# Trying replacements in an antibody Fv against a bacterial DUF4398 protein

The surface this Fv covered was almost entirely helical, with exposed leucine and methionine side chains among charged and polar neighbours. It belonged to a bacterial DUF4398 domain-containing protein. All structures and outcomes here were computed, not measured.

Target sequence: MDRLVALAVVAVSLGACGGMSREAARREVQQLTVLYQENRPKFVVQKQEMIQAKSCERATALRAAADELVKEAAMSPSKDDTLTLVQMELNQAAKECRAK

Starting Fv: VH: QVQLQQSGPELEKPGASVKISCKASGYTFTGYLTNWVKQSHGKSLEWIGLIYARYGHISYNQKFRGKATLTVDKSSSTAYMDLLSLTSEDSAVYFCARGKVRPNNFDYWGSGTPVTVSS VL: DIELTQSPAIMSASPGEKVTMTCSASSSVSPIHWYQQKSGTSPKRWIYDTSKLASGVPGRFSGSGSGNSYSLTISSVEAEDDATYYCQQDLGGLSTFGSGTKVEIK

Here is the predicted structure of the unmutated complex.
């Protein structure tokens, strides 16, 4: 029962609005933050691919997740500028995606 | 003393380009954002974009993409803004301003660089 | 884009009066920052993080608000307060300024 319920929830989330679940978006932002630190050129390529593919719902979901994560980080004694820089990149990407 | 020293007034013709400099002193340049702000004829302020010298991160107000290009020279602690394909609408005073990555409020400002685009 | 609407655009006050100006956001923002600009000079940070006074700012200034609505209050204006005041938000690393409130002291 629990596995079937979990699979149904995941399937519904993936297909619901053509967008990402909140939790999937938060995980991806954390992965993008690591990528930014370790390989910024690859981060830039992935950002541009998202814009060029017109994945605007995905860009918006990632922007929203980054905003949440930055707000949560500001509530703790953390000095991680990289997450904030990724937030800035995602906000710009979401705007560029919708610009024409 | 934290200071942002901007280059002097510019007078240009339509279609030309101009490069404005902003030399930082009194702080670790790579530890802060440099913001650029346009003010047309004593009117409201428009944020153009920012550059973070540590990682080369640049963000633009979408309105200014293709008009403004931001660069830095870490060795001289200097930020630059190029304005391309000038028109009379680009006539303004341009400021650079320092901010932290978060929050990005502008605690120190340059004196401004007037740019006049004449017919 | 988040738009910041300042009101009023222009106001007059006599020395000693209390003045309040507002900054309204098109969507929820936090925090808001304020700048004072006198004619012919660069803006100066005045209030940051909604309510914190920048260094050297007189105690007659205060900032408040949350969500979509923020204000700057001068409890008893003085002649030196003659200036334009701008609000600014920086949510998501994309800054916006309000259109400004010009305070004229008579």
């Amino acid at each position: 029962m629990d596995r079937l319920v979990a699979l149904a929830v995941v399937a519904v989330s993936l297909g619901a609005c053509g967008g990402m679940s909140r939790e999937a978006a938060r995980r991806e932002v954390q992965q993008l933050t690591v990528l930014y630190q370790e390989n910024r050129p690859k981060f830039v390529v992935q950002k541009q691919e998202m814009i060029q593919a017109k994945s605007c719902e995905r860009a918006t979901a990632l922007r929203a997740a980054a905003d949440e994560l930055v707000k949560e980080a500001a509530m703790s004694p953390s000095k991680d500028d990289t997450l904030t820089l990724v937030q800035m990149e995602l906000n710009q990407a979401a705007k560029e995606c919708r610009a024409k | 003393q934290v200071q942002l020293q901007q280059s002097g007034p510019e007078l240009e013709k339509p279609g030309a380009s101009v490069k404005i400099s902003c030399k930082a002193s009194g702080y670790t340049f790579t530890g802060y954002l440099t913001n650029w702000v346009k003010q047309s004829h004593g009117k409201s302020l428009e944020w153009i974009g920012l550059i973070y010298a540590r990682y080369g991160h640049i963000s633009y107000n979408q309105k200014f993409r293709g008009k403004a290009t931001l660069t830095v020279d870490k060795s001289s602690s200097t930020a630059y803004m190029d304005l391309l394909s000038l028109t009379s609408e680009d006539s303004a005073v341009y400021f650079c301003a320092r901010g932290k990555v978060r929050p990005n409020n502008f605690d120190y400002w340059g004196s401004g660089t007037p740019v006049t685009v004449s017919s | 884009d988040i738009e910041l609407t300042q009101s009023p655009a222009i106001m007059s006050a006599s020395p000693g009066e209390k003045v309040t100006m507002t900054c309204s956001a098109s969507s929820s923002v936090s925090p808001i920052h304020w700048y004072q600009q006198k004619s012919g000079t660069s803006p100066k940070r005045w209030i940051y993080d909604t309510s914190k006074l920048a260094s050297g700012v007189p105690g007659r200034f205060s900032g408040s608000g949350s969500g979509n609505s923020y204000s700057l209050t001068i409890s008893s204006v003085e002649a030196e307060d003659d200036a334009t005041y701008y609000c600014q938000q920086d949510l998501g690393g994309l800054s916006t300024f309000g259109s400004g409130t010009k305070v004229e002291i008579k």

HC and LC mark the binder's heavy and light chains, and numbering runs sequentially along each chain rather than following an antibody scheme.

In the starting model, CDR-H2 lay over target L85, M88 and E89 and reached Y36 and R40. CDR-H3 met target D81, T84 and L85, while CDR-L3 met N91 and K95.

## Trial 1: LC G93A

With LC G93A, the binder was expected to bind less tightly. This CDR-L3 glycine only grazed target M88, and the alanine variant could not be placed reliably. Perhaps the loop needed glycine's small size or backbone freedom. The starting design remained the running best.

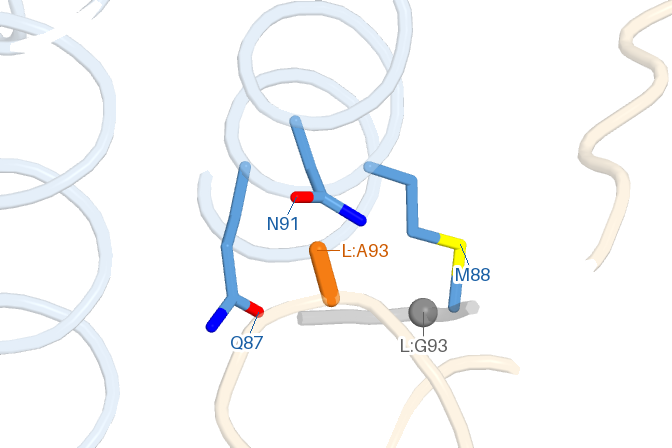
LC G93A near target Q87, M88 and N91, with the old residue in gray, the new in orange and the target in blue. These views use one predicted model apiece and draw its polar contacts as dashes; the text follows the consensus of the predictions, so the two can differ.

## Trial 2: HC H57F

The short version for HC H57F: likely better binding. In CDR-H2, histidine had rested against target L85, M88 and E89, hydrogen bonding to E89. Phenylalanine gave up that bond and the L85 contact, while the backbone of HC I58 gained a hydrogen bond to target Q92. A nonpolar ring may have better suited the methionine and the glutamate's carbon stem. This became the running best.

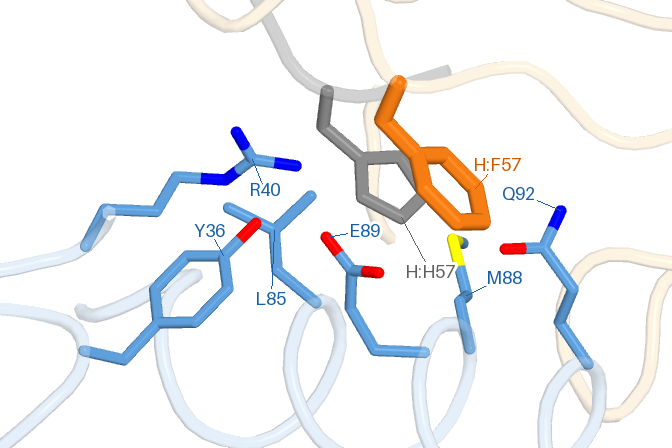
HC H57F beside target L85, M88, E89 and Q92.

## Trial 3: HC G31S

Predicted binding by the HC G31S variant resembled that of the running best. Neither residue at this CDR-H1 position made a lasting target contact, which probably explained the indifference. Glycine stayed.

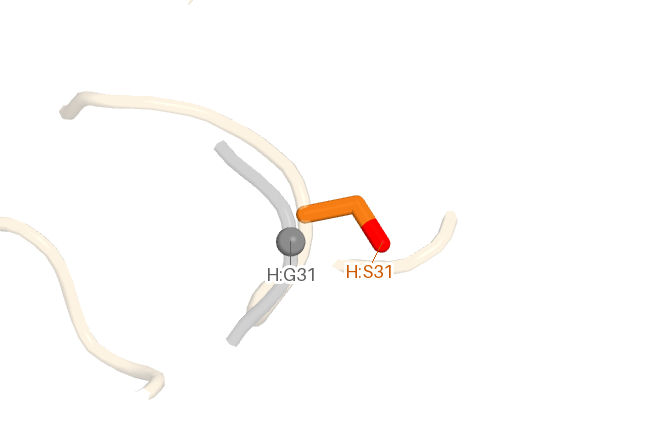
HC G31S, with no target residue near enough to draw.

## Trial 4: HC L33R

The HC L33R change was predicted to hurt binding badly. The CDR-H1 leucine had just brushed target M88, and the variant gave no trustworthy complex. A long, charged side chain plausibly fitted poorly beside that nonpolar patch, and leucine was retained.

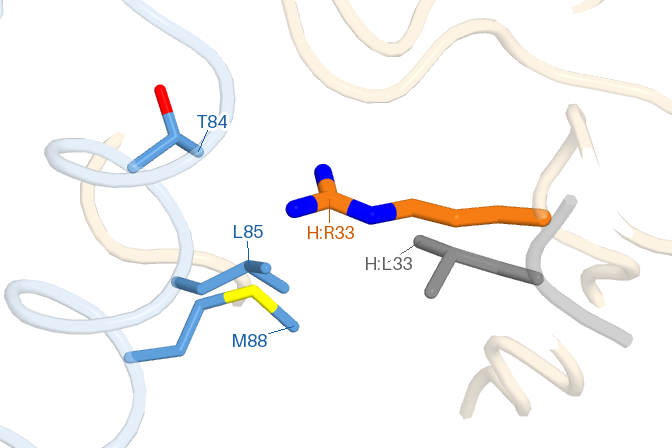
HC L33R near target T84, L85 and M88.

## Trial 5: HC V101T

With HC V101T, the binder was expected to bind far less tightly. Valine in CDR-H3 had nestled against target D81, T84 and L85. Threonine touched and hydrogen bonded to D81 but lost the others. Since the side chains are similar in shape, the likely cost was trading a methyl group's packing for a hydroxyl. Valine stayed.

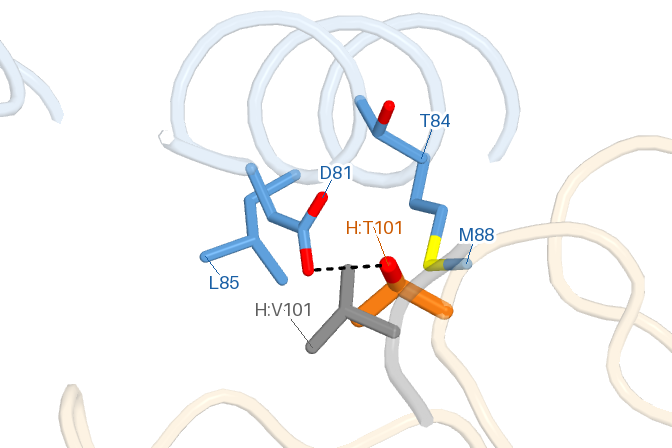
HC V101T among target D81, T84, L85 and M88.

## Trial 6: HC Y52M

The short version for HC Y52M: likely no change in predicted binding. Methionine leaned on target L85 as the CDR-H2 tyrosine had, and HC F57 picked up target Q92. Covering L85 apparently did not require a ring. The replacement was not carried forward.

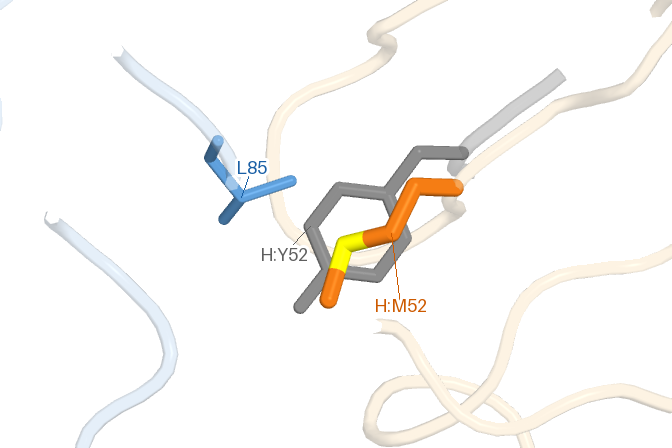
HC Y52M next to target L85.

## Trial 7: HC Y55R

Modelled binding by the HC Y55R variant trailed that of the running best. This CDR-H2 tyrosine had lain against target Y36, R40 and L85. Arginine kept L85 and formed a salt bridge to D81, a hydrogen bond to T82 and a backbone hydrogen bond with R40.

Elsewhere, HC Y52 gained a hydrogen bond to target D81 and HC F57 reached L85 and Q92, but HC V101 lost D81 and L85. The new contacts seemingly did not repay the lost packing, and tyrosine stayed.

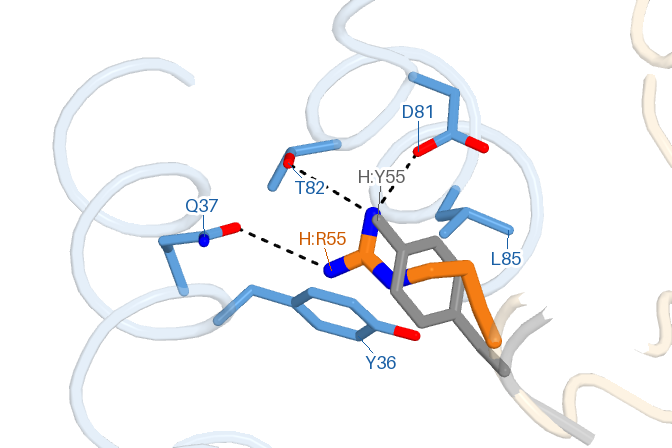
HC Y55R near target Y36, Q37, D81, T82 and L85, with the old binder laid onto the new pose.

## Trial 8: HC F57K

The HC F57K change sharply hurt predicted binding and was dropped. Phenylalanine had covered target M88 and E89, whereas the lysine variant found no dependable placement. Lysine might in principle pair with E89, but losing the ring over M88 probably mattered more.

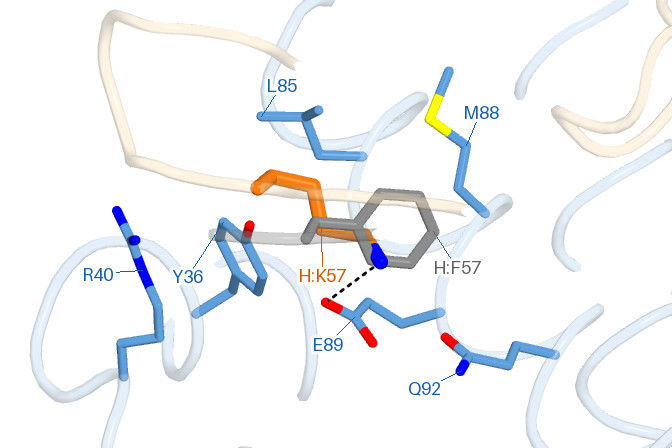
HC F57K beside target L85, M88, E89 and Q92.

## Trial 9: HC F57Y

With HC F57Y, the binder was expected to bind much less tightly. Tyrosine added only a hydroxyl to the ring that met target M88 and E89, yet the complex became uncertain. That hydroxyl may have been crowded or costly to bury, though no contacts confirmed this. Phenylalanine stayed.

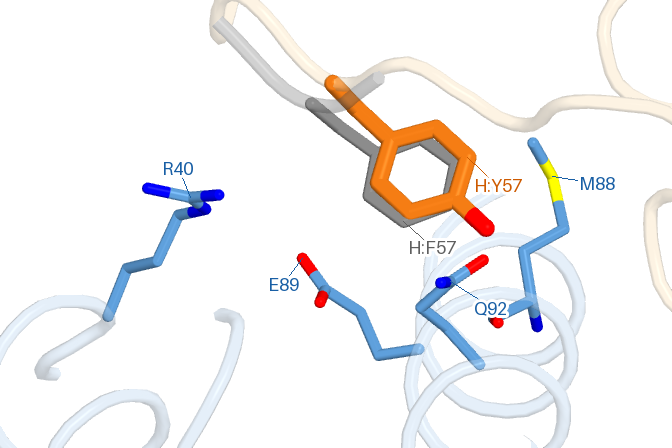
HC F57Y near target R40, M88, E89 and Q92.

## Trial 10: HC Y52K

The short version for HC Y52K: likely much worse binding, so it was discarded. Lysine still touched target L85 and HC F57 gained Q92, just as with methionine, so the contacts did not explain the prediction. One possibility was the cost of stripping water from a charge beside a leucine.

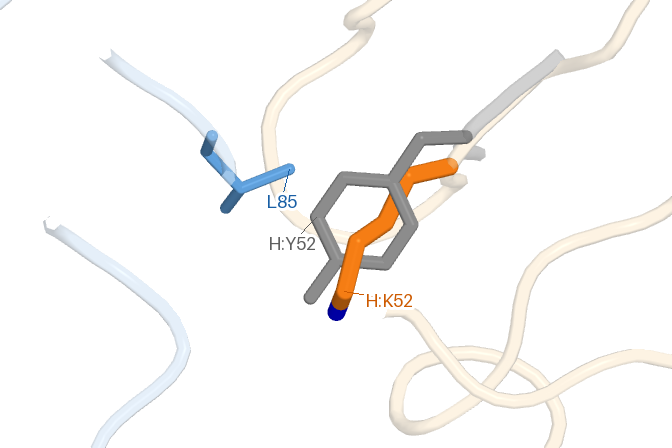
HC Y52K next to target L85.

## Trial 11: LC G93Y

Computed binding by the LC G93Y variant fell far behind that of the running best. Glycine had skimmed target M88, and with tyrosine no reliable arrangement emerged. As with alanine, limited room or loop strain was a reasonable inference. Glycine stayed.

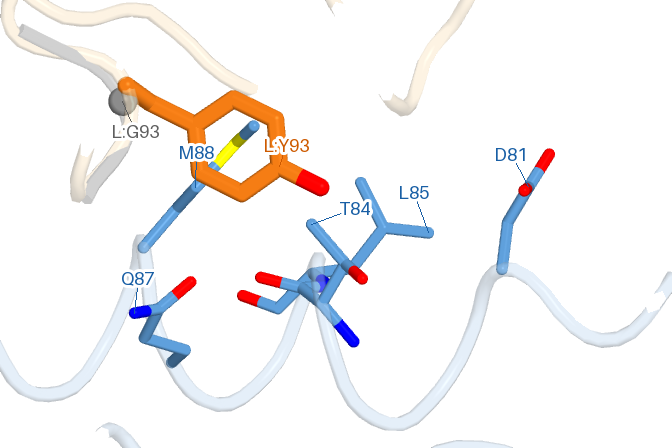
LC G93Y laid onto the earlier design's pose, near target T84, L85, Q87 and M88.

## Trial 12: HC R102D

The HC R102D change was predicted to hurt binding severely and was not kept. The CDR-H3 arginine had rested on target T84, while the variant's placement was uncertain. Aspartate both shortened the side chain and reversed its charge, and either could have been responsible.

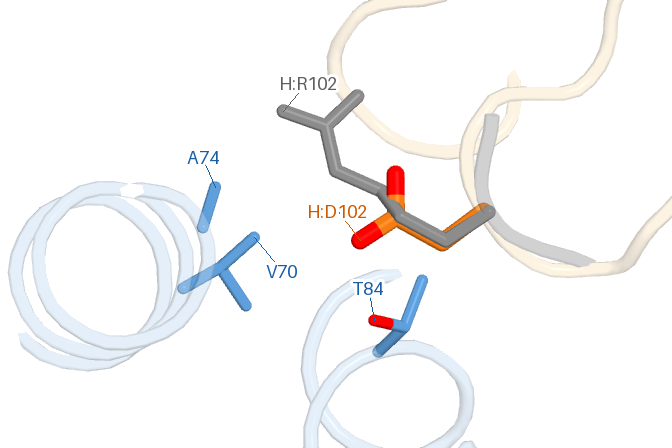
HC R102D laid onto the earlier design's pose, near target V70, A74 and T84.

## Trial 13: LC G93R

With LC G93R, the binder was expected to bind far more weakly. Glycine's faint contact with target M88 again gave way to an unreliable complex. Small, aromatic and charged replacements had all lost, suggesting that having a side chain here was itself the trouble. The running best still carried only HC H57F.

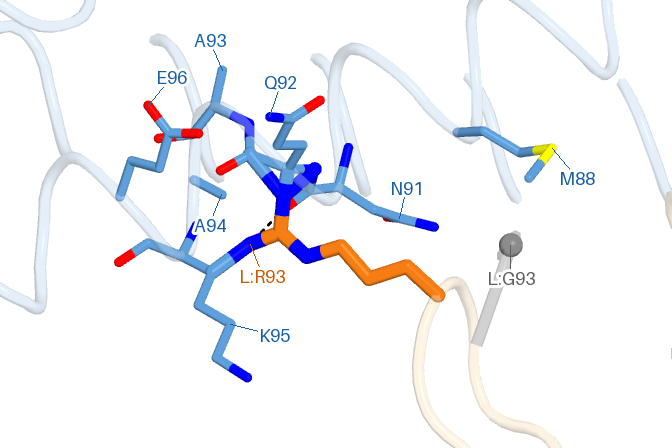
LC G93R near target M88, N91, Q92 and K95.

## Trial 14: HC Y52H/LC L94E

The short version for HC Y52H/LC L94E: better predicted binding. Histidine preserved the contact with target L85. In CDR-L3, leucine had simply lain against target K95, whereas glutamate formed a salt bridge with it. LC D1 lost its own bridge to K95, and HC F57 added target L85 and Q92.

The new charge pair was an appealing explanation, but neither replacement was tried alone, so neither could take the credit. Both entered the running best.

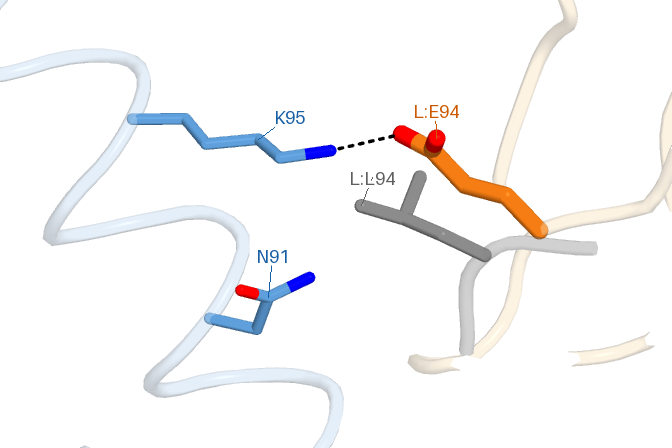
LC L94E beside target N91 and K95.

## Trial 15: HC F57K

Predicted binding by the HC F57K variant trailed that of the updated running best by a wide margin. Phenylalanine now spanned target L85, M88, E89 and Q92, and lysine again yielded no convincing complex. The new background apparently made a charge no more welcome, so phenylalanine stayed.

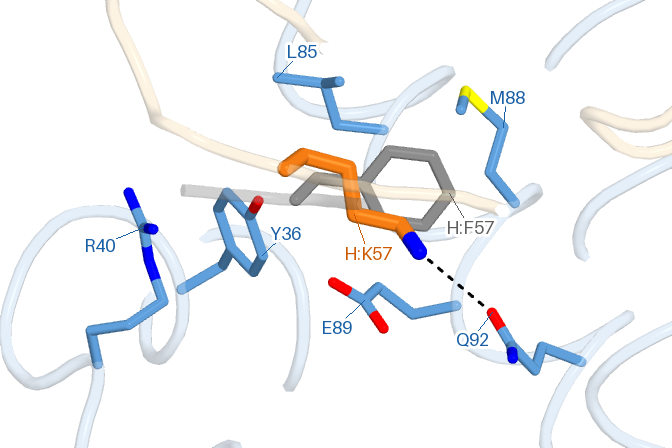
HC F57K among target Y36, R40, L85, M88, E89 and Q92.

## Trial 16: HC F57H

The HC F57H change greatly hurt modelled binding and was set aside. The restored histidine touched target M88 and E89 and regained its hydrogen bond to E89, but lost L85 and Q92. LC E94 also gained a hydrogen bond to target N91. Nonpolar coverage here again seemed worth more than added hydrogen bonds.

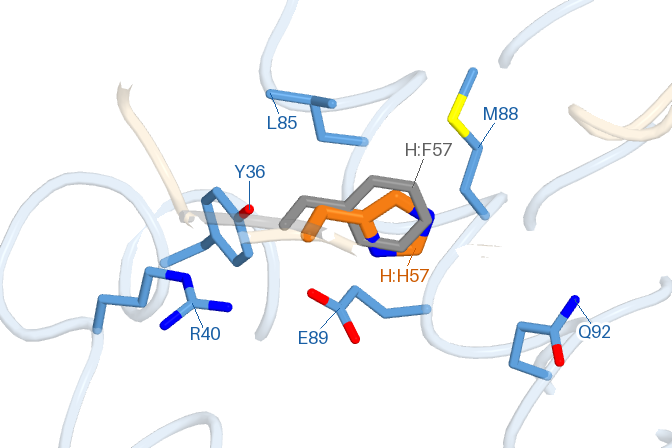
HC F57H beside target L85, M88, E89 and Q92.

## Trial 17: LC G92Y

With LC G92Y, the binder was expected to bind more tightly. This CDR-L3 glycine had offered only a backbone hydrogen bond to target N91. Tyrosine instead lay against R63, D67, Q87 and N91 and hydrogen bonded to D67, while HC Y55 gained target Q37. A ring with a polar tip probably suited this polar edge of the site and widened the interface. The replacement was kept.

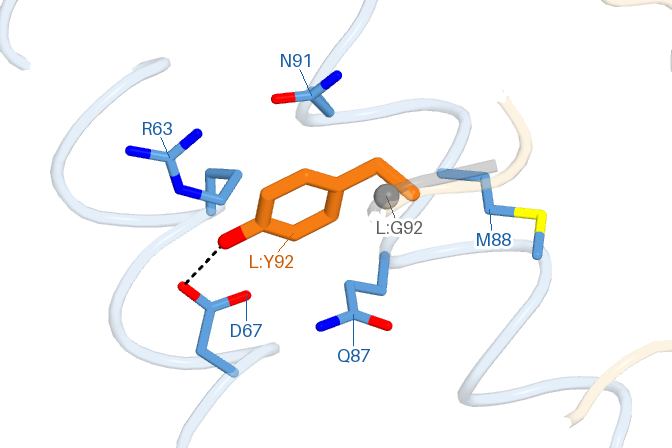
LC G92Y among target R63, D67, Q87, M88 and N91.

## The final design

The overall best carried HC Y52H/H57F and LC G92Y/L94E. It was predicted to bind far better than the start, with a confidently modelled interface.

Final Fv: VH: QVQLQQSGPELEKPGASVKISCKASGYTFTGYLTNWVKQSHGKSLEWIGLIHARYGFISYNQKFRGKATLTVDKSSSTAYMDLLSLTSEDSAVYFCARGKVRPNNFDYWGSGTPVTVSS VL: DIELTQSPAIMSASPGEKVTMTCSASSSVSPIHWYQQKSGTSPKRWIYDTSKLASGVPGRFSGSGSGNSYSLTISSVEAEDDATYYCQQDLYGESTFGSGTKVEIK

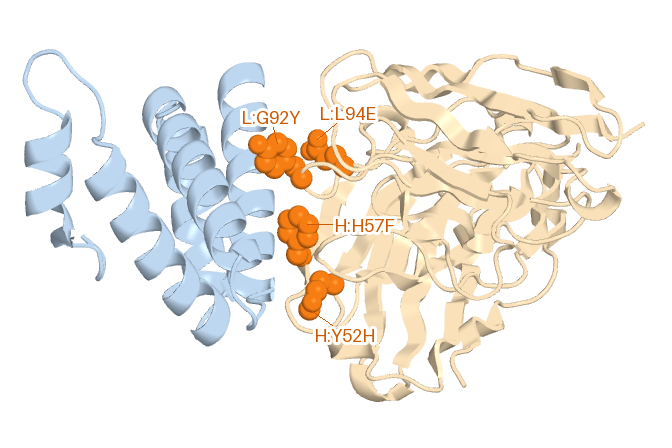
The whole final complex, with the target in pale blue, the binder in pale orange and side chains that differ from the start as orange spheres.

## What this target wanted from a binder

The predictions favored largely nonpolar packing around target L85 and M88, with phenylalanine at HC 57, valine at HC 101 and leucine at HC 33. HC 52 accepted tyrosine or methionine, and histidine alongside LC E94. Tyrosine was preferred at HC 55, reaching target Y36 and Q37. So was arginine at HC 102, which ended up against target V70, A74 and T84 and hydrogen bonded to the V70 backbone, despite the like charge of target K79 nearby.

At the polar edge, the favored design offered matching chemistry: tyrosine at LC 92 for target D67, and glutamate at LC 94 for target K95, which LC D1 also bridged in the final model.

The predictions argued against replacing LC G93, putting aspartate at HC 102, adding hydroxyls at HC 57 or 101, or bringing positive charges to the nonpolar patch. Around that patch, they favored keeping the packing over trading it for hydrogen bonds or salt bridges.